Designing a minibinder for an ACT domain-containing protein

The binder covers a surface made of an exposed strand edge and the largely hydrophobic face of the helix beside it, on an ACT domain-containing protein from Pelorhabdus rhamnosifermentans. All structures and changes in binding described here are computed from modelled interfaces, not measured.

Target: MKEQLCMIVENQPNVLLRVFRLLARYGLNVDSLSVISTPDRRLLEITLIAEEESVNQQLVKMLHKLIEVVEVKLTGNQVFQKI

Starting design, 93 residues: SNDDDFEFIFSFKGLGHMPNQKAGLELFGIFLAEMVKLSDKDLSPKEKKKKQKKMNKIFKKYMKKLKNVPEDDEEKQEELLQEAQKEQEEVLQ

Modelled complex:
């Protein structure tokens, strides 16, 4: 079963490195990924399609701790947001 | 839309079926970080798209190379990630 993880992050190179290193550390099983910049270029919208069993609440909590991560959302289950 | 010549759009599928998924996600992080640097450059949208195509090819090249690296060979993984970043940065110059 697939889940969609949507993230809105600050458009900075070091932010992306930290986000994806965190995803790698938690063993996220990603089927597909897309990235779209916002018109003002301060934010990126990242959409991941992942195996549901590989998405866990600890990963989401760690993503929220990143100051530069504006929003995290899962389709099917809502997660706590930092905004 | 007709006017999407600056839009930073990238997608990749099949990442979850790779034997070296951790290194693949890290390579993706490097690739996106370099794309952010490209988006900030004072270049025409057409020039940015041309560089993006080159950088996409580099990403795919290193993703293929990572498929051949054992999961526990962290030194080779790191070597390939650093090579990928260097090659991407050369396109940006």
């Amino acid at each position: 079963m697939k889940e969609q993880l949507c993230m809105i992050v600050e458009n900075q190179p070091n932010v992306l490195l930290r986000v994806f290193r965190l995803l790698a550390r938690y063993g996220l099983n990603v089927d597909s990924l897309s990235v779209i910049s916002t018109p003002d270029r301060r934010l990126l919208e990242i959409t991941l399609i992942a195996e549901e069993e590989s998405v866990n609440q600890q990963l989401v909590k760690m993503l929220h701790k990143l100051i530069e991560v504006v929003e995290v959302k899962l389709t099917g289950n809502q997660v706590f947001q930092k905004i | 839309s007709n006017d999407d010549d600056f839009e930073f759009i990238f997608s990749f599928k099949g990442l979850g079926h790779m034997p070296n998924q951790k290194a693949g996600l890290e390579l993706f992080g490097i690739f996106l970080a370099e794309m952010v640097k490209l988006s900030d450059k004072d270049l025409s949208p057409k020039e940015k798209k041309k560089k993006q195509k080159k950088m996409n090819k580099i990403f795919k090249k290193y993703m293929k190379k990572l498929k051949n690296v054992p999961e526990d060979d962290e030194e080779k993984q790191e070597e390939l990630l650093q090579e990928a970043q260097k090659e991407q940065e050369e396109v940006l110059q």

At the start, the binder's first strand and its flanking loops pair with the target's backbone from V30 to S37, while its first helix lies across target P13, L16, L17, F20 and A24. Swaps always refer to the binder, and target residues are marked as such.

1. F28→W + L32→M + K48→R scores below the starting design. In the first helix, W28 still meets target F20 and L33, but M32 loses leucine's contact with target L16. K48 in the second helix sat near the like-charged target R41, whereas R48 has no lasting contact. Binder L15, L25 and A33 also shed hydrophobic contacts, suggesting a poorer fit overall.

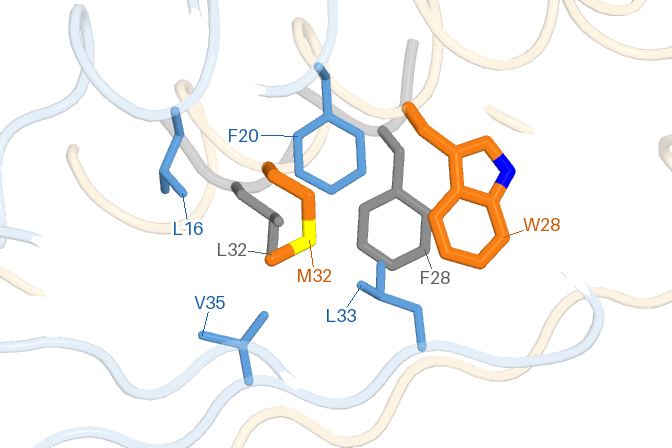
L32→M and F28→W near target L16, F20, L33 and V35, with old side chains gray, new ones orange and target residues blue. Throughout, dashed lines are the polar contacts of just the one model drawn; a bond that most other predictions lack is treated as absent in the text.

2. L15→I + H17→W + L25→S is predicted to bind far worse, and no reliable complex emerges. Loop residues L15 and H17 lay against target V30 and grazed target D31, respectively, while helical L25 nestled among target F20, L23, A24 and V30. A small polar serine in that greasy site is a likely culprit, though it is not tested alone.

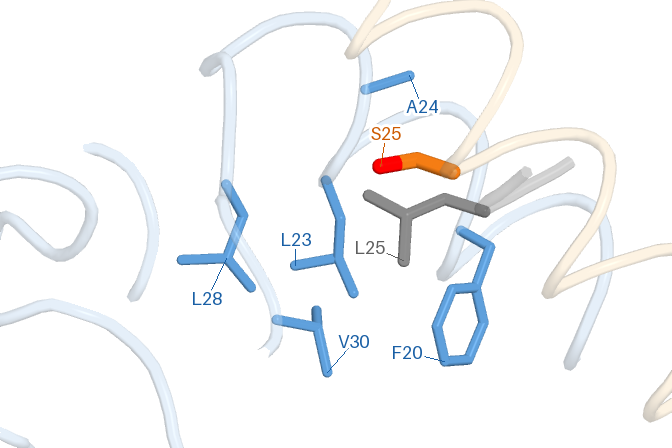
L25→S with target F20, L23, A24, L28 and V30.

3. G29→T is expected to reduce affinity sharply, again leaving the binder's placement uncertain. This helical glycine only brushes target L16, L17 and F20. Its lack of a side chain probably lets the helices approach closely, with no room for a branched threonine.

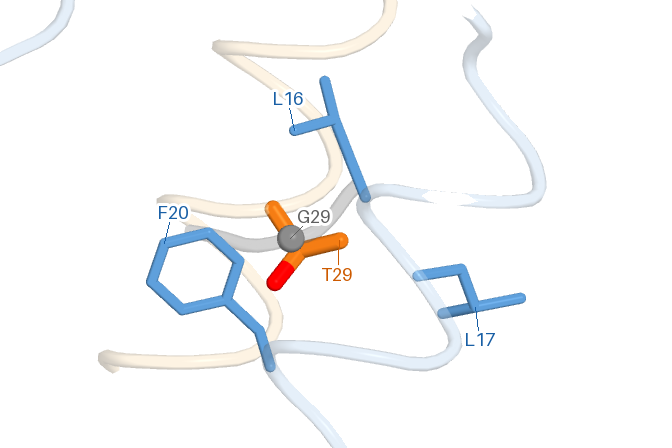
G29→T facing target L16, L17 and F20.

4. F8→I scores level with the starting design, which stays. In the loop before the strand, isoleucine trades contact with target V35 for target L44 and adds hydrogen bonding through the backbone at target S37. Either hydrophobic side chain seems acceptable.

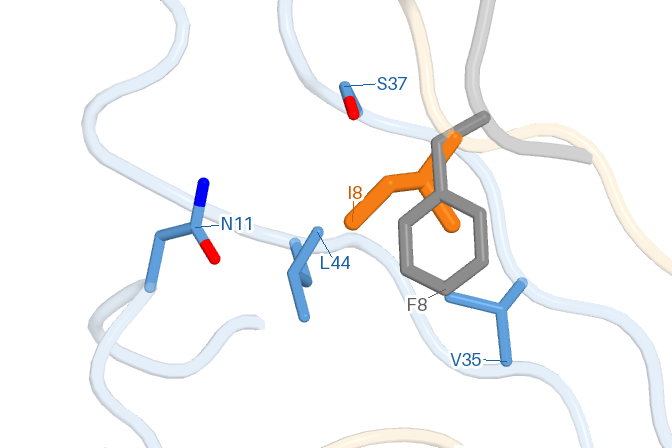
F8→I among target N11, V35, S37 and L44.

5. D40→K outperforms the starting design in silico and becomes the best design so far. The aspartate in the first helix had no persistent partner, but lysine hydrogen-bonds to the backbone of target N11. Its longer reach and ability to donate to a carbonyl plausibly explain the gain.

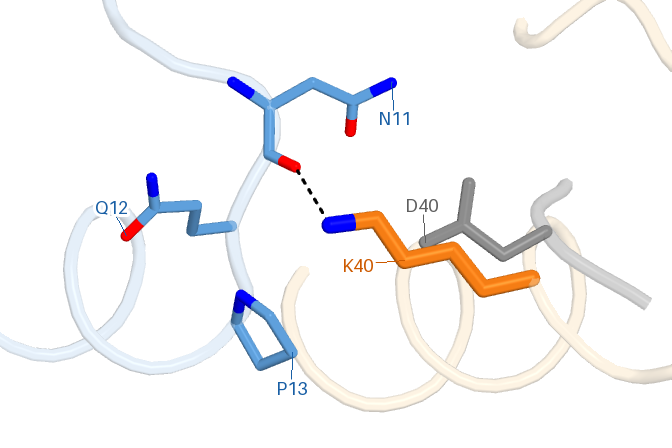
D40→K beside target N11, Q12 and P13.

6. F10→H + Q21→K + E34→A leaves predicted binding about the same and is not kept. H10 preserves the strand pairing with target V35, and helix position 34 stays out of contact. K21 still rests against target N29 but loses glutamine's hydrogen bond to the backbone of target V30. A new salt bridge between binder E26 and target R21 may compensate.

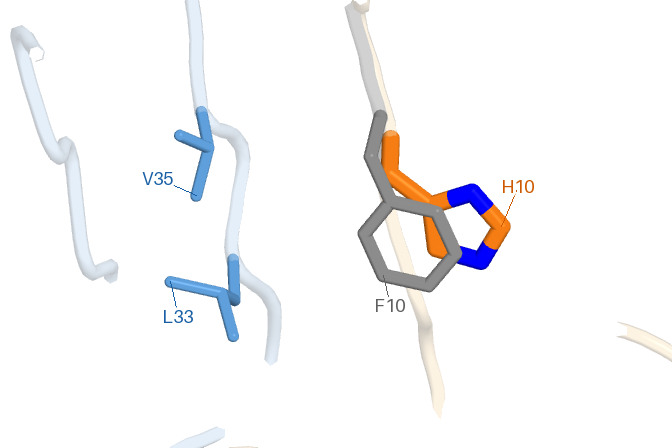
F10→H next to target L33 and V35.

7. F6→V + Q21→A + L25→G is predicted to diminish binding severely, with no dependable placement on the target. F6, in a loop, only skimmed target R41, but Q21 engaged target N29 and V30, and L25 filled the hollow lined by target F20, L23, A24, L28 and V30. Stripping these helix side chains probably removes an anchor, and glycine may also destabilize the helix.

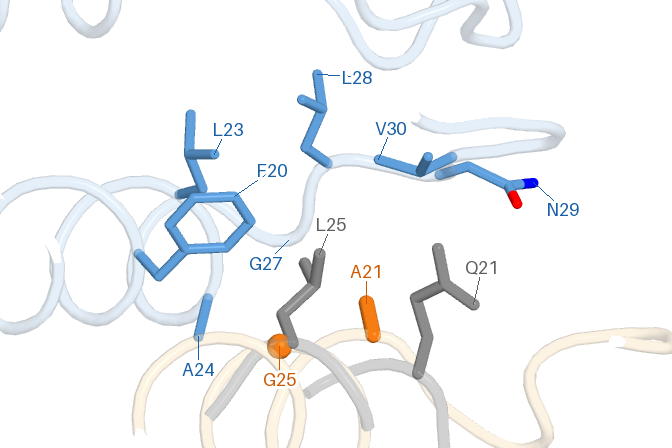
L25→G and Q21→A laid onto the earlier design's pose, with target F20, L23, A24 and G27 through V30.

8. F28→Y scores on a par with the best design so far and is set aside. Tyrosine meets target F20 and L33 just as phenylalanine does, so the hydroxyl appears to add little. Binder F8 loses its backbone pairing with target S37 at no clear cost.

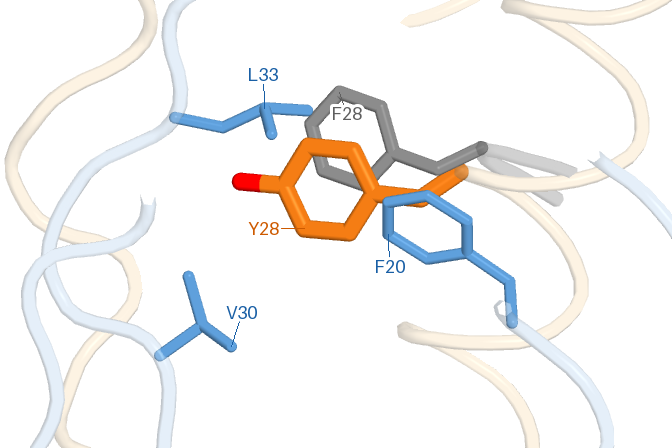
F28→Y with target F20, V30 and L33.

9. E7→P + F10→V + G16→S is expected to enhance affinity, and all three swaps carry forward. P7 gives up a salt bridge to target R41, and V10, a good strand former, keeps the pairing with target V35. In the loop after the strand, S16 retains its backbone bond to target V30 and now leans against and hydrogen-bonds to target D31, which binder L15 also contacts. Serine's hydroxyl offers an appealing explanation, but the credit is shared.

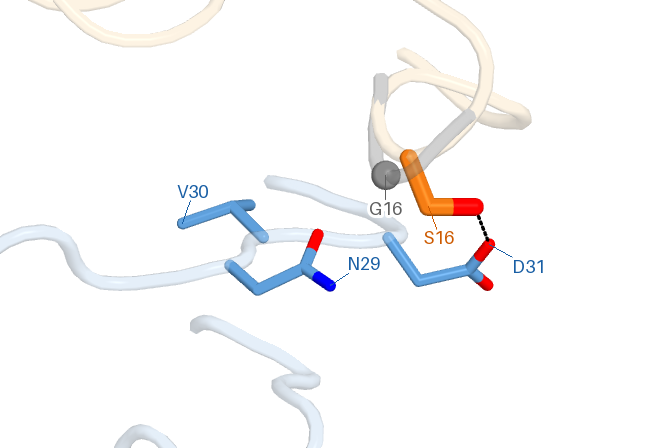
G16→S alongside target N29, V30 and D31.

10. S11→H + Q21→Y + F28→L is predicted to bind about as well, so the best design so far stands. Strand position 11 remains at the fringe, and L28 still reaches target F20 and L33. Y21 exchanges hydrogen bonds to target N29 and V30 for one to the backbone of target G27, lying along target G27 to N29. Binder K22 gains target G27 while binder L15 loses target D31, so the changes may cancel.

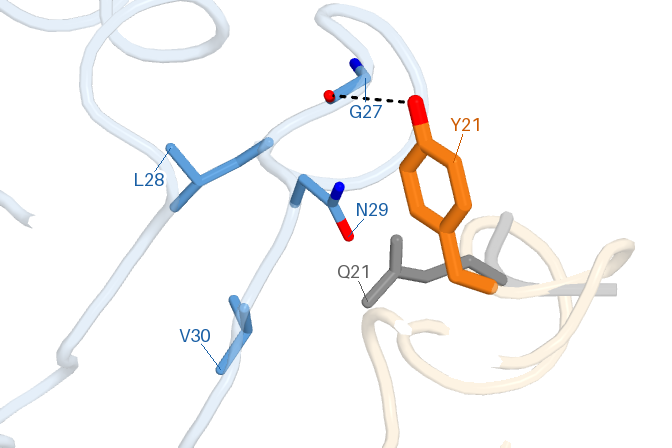
Q21→Y by target G27, L28, N29 and V30.

11. F8→I + Q21→K + F28→V scores above the best design so far and replaces it. I8 keeps target V35 and L44, with backbone bonding now centred on target S37. K21 stays against target N29 without glutamine's hydrogen bonds, and V28 touches only target F20. Binder P7, S11 and F12 gain contacts with target R41, S34 and L33, respectively. Smaller side chains may let the strand settle closer, but F8→I alone was neutral earlier, and no single swap can be credited.

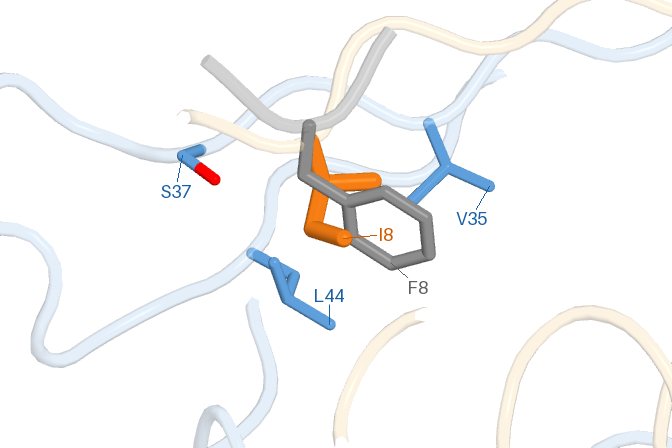
F8→I with target V35, S37 and L44.

12. L15→I + I30→Y + V36→I underperforms by a wide margin in silico. I15 keeps target V30 but loses the backbone bond to target D31. In the helix, Y30 keeps target L17 and hydrogen-bonds to target R21, while I36 adds target L44 to valine's contacts. Binder P7, S11 and S16 all lose contacts, so the added bulk may come at the strand's expense.

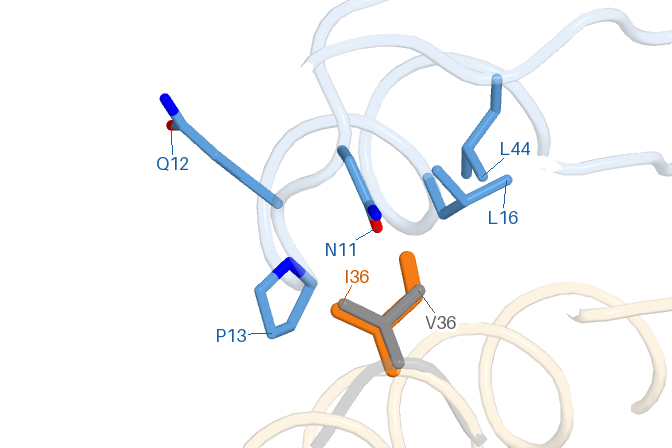
V36→I among target N11, Q12, P13, L16 and L44.

13. S11→F makes little difference to predicted affinity and is not adopted. Phenylalanine extends serine's contact with target S34 to target I36. Together with the earlier histidine, this suggests a tolerant position where extra coverage earns little.

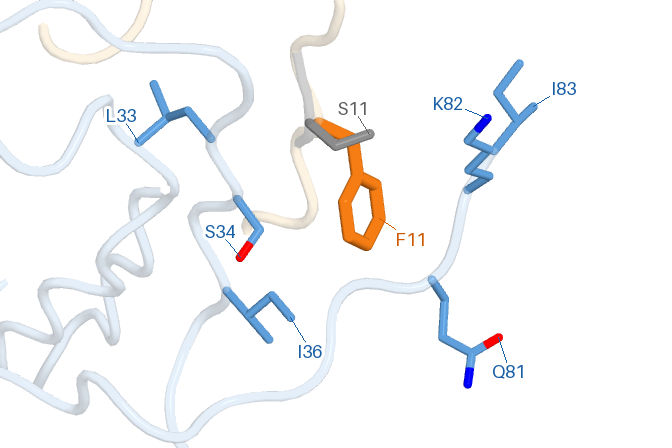
S11→F near target L33, S34, I36, Q81, K82 and I83.

14. L15→Y + L25→F + L32→M scores far below the best design so far. Y15 loses its hold on target V30 and D31, and M32 loses target F20. F25 meets the same residues as leucine, though a rigid ring may fit them less well. Binder I8, S16 and I30 also lose contacts, consistent with loosening of both strand and helix.

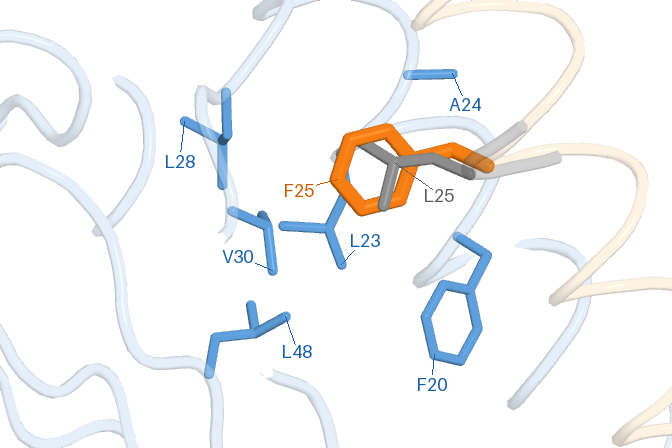
L25→F with target F20, L23, A24, L28, V30 and L48.

15. F12→N + L15→M + K21→L is predicted to bind worse. N12 loses both backbone pairing and hydrophobic contact with target L33, M15 loses its backbone bond to target D31, and L21 stays against target N29. Binder I8 now pairs with target V35 and binder V10 with target L33. The strand has apparently slipped by two residues, perhaps because asparagine cannot anchor it.

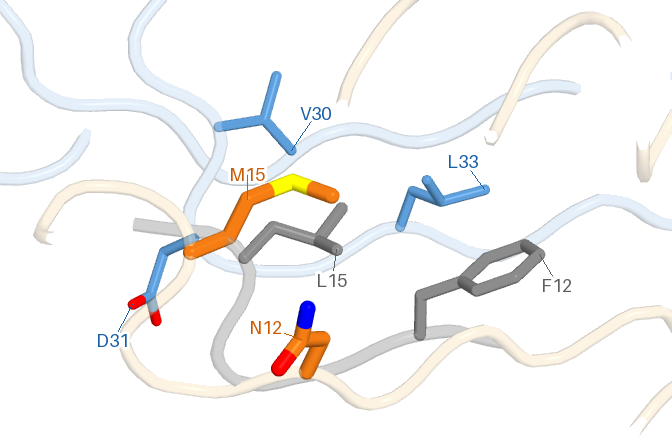
L15→M and F12→N near target V30, D31 and L33.

16. G14→E scores much the same as the best design so far, which is retained. Glutamate preserves this loop position's backbone bond to target D31 and adds nothing further, so glycine seems dispensable here.

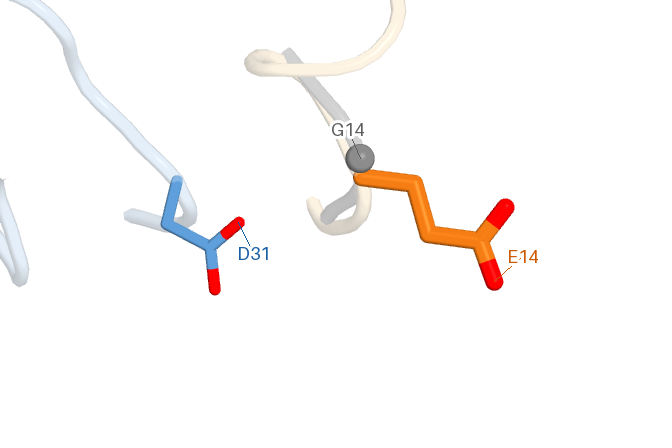
G14→E beside target D31.

17. F12→Y + L15→M + V28→Y is expected to reduce affinity. Y12 keeps its backbone pairing with target L33 but loses the side-chain contact, while M15 preserves leucine's interactions. Y28 reaches target L33 as well as F20, binder K13 gains target S32, and binder I8 loses target V35. The neighbouring tyrosines may crowd each other, but the contacts give no clear explanation.

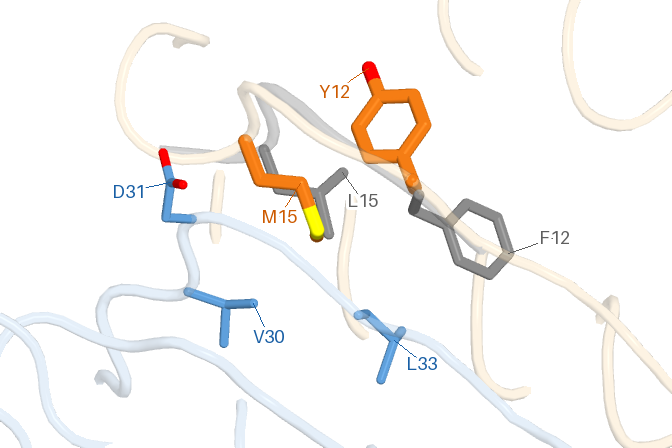
L15→M and F12→Y with target V30, D31 and L33.

The best design overall is candidate 11, carrying E7→P + F8→I + F10→V + G16→S + Q21→K + F28→V + D40→K. It has a confidently modelled interface and is predicted to bind far better than the start.

Final design: SNDDDFPIIVSFKGLSHMPNKKAGLELVGIFLAEMVKLSKKDLSPKEKKKKQKKMNKIFKKYMKKLKNVPEDDEEKQEELLQEAQKEQEEVLQ

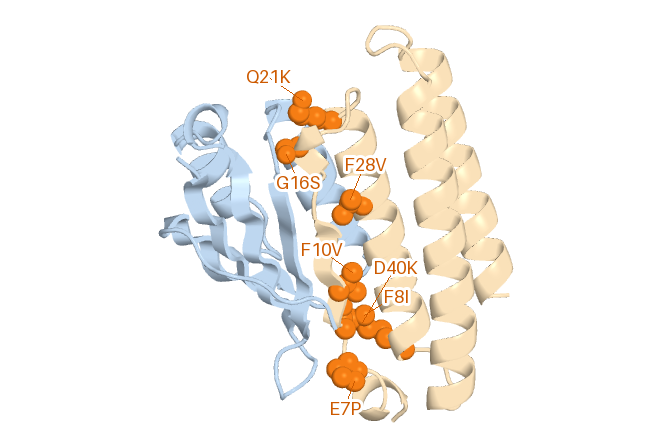
The final complex, with the target pale blue, the binder pale orange and side chains that differ from the start as orange spheres.

The predictions favor a binder that pairs in register with the target's edge from V30 to S37. Along it, they favor a hydrophobic residue at binder position 8, phenylalanine at 12 against target L33, leucine at 15 against target V30, and serine at 16 beside target D31. Binder positions 10, 11 and 14 appear more permissive.

On the binder's helix, they favor L25 and L32 around target F20, glycine at 29 for close approach, and lysine at 40 reaching the backbone of target N11. Binder I30, A33 and V36 cover the patch around target P13, L16 and L17. Position 28 accepts several hydrophobic side chains and needs no ring, while 21 accepts glutamine, lysine or tyrosine against target N29.

The clearest thing to avoid is threonine at binder position 29, which is strongly disfavored on its own. Every candidate replacing binder F12, L15, L25 or L32 also fares worse in the model, although always with other swaps present. More bulk or more contact does not by itself improve predicted binding, and the safer changes leave the strand pairing and the close fit of the helix intact.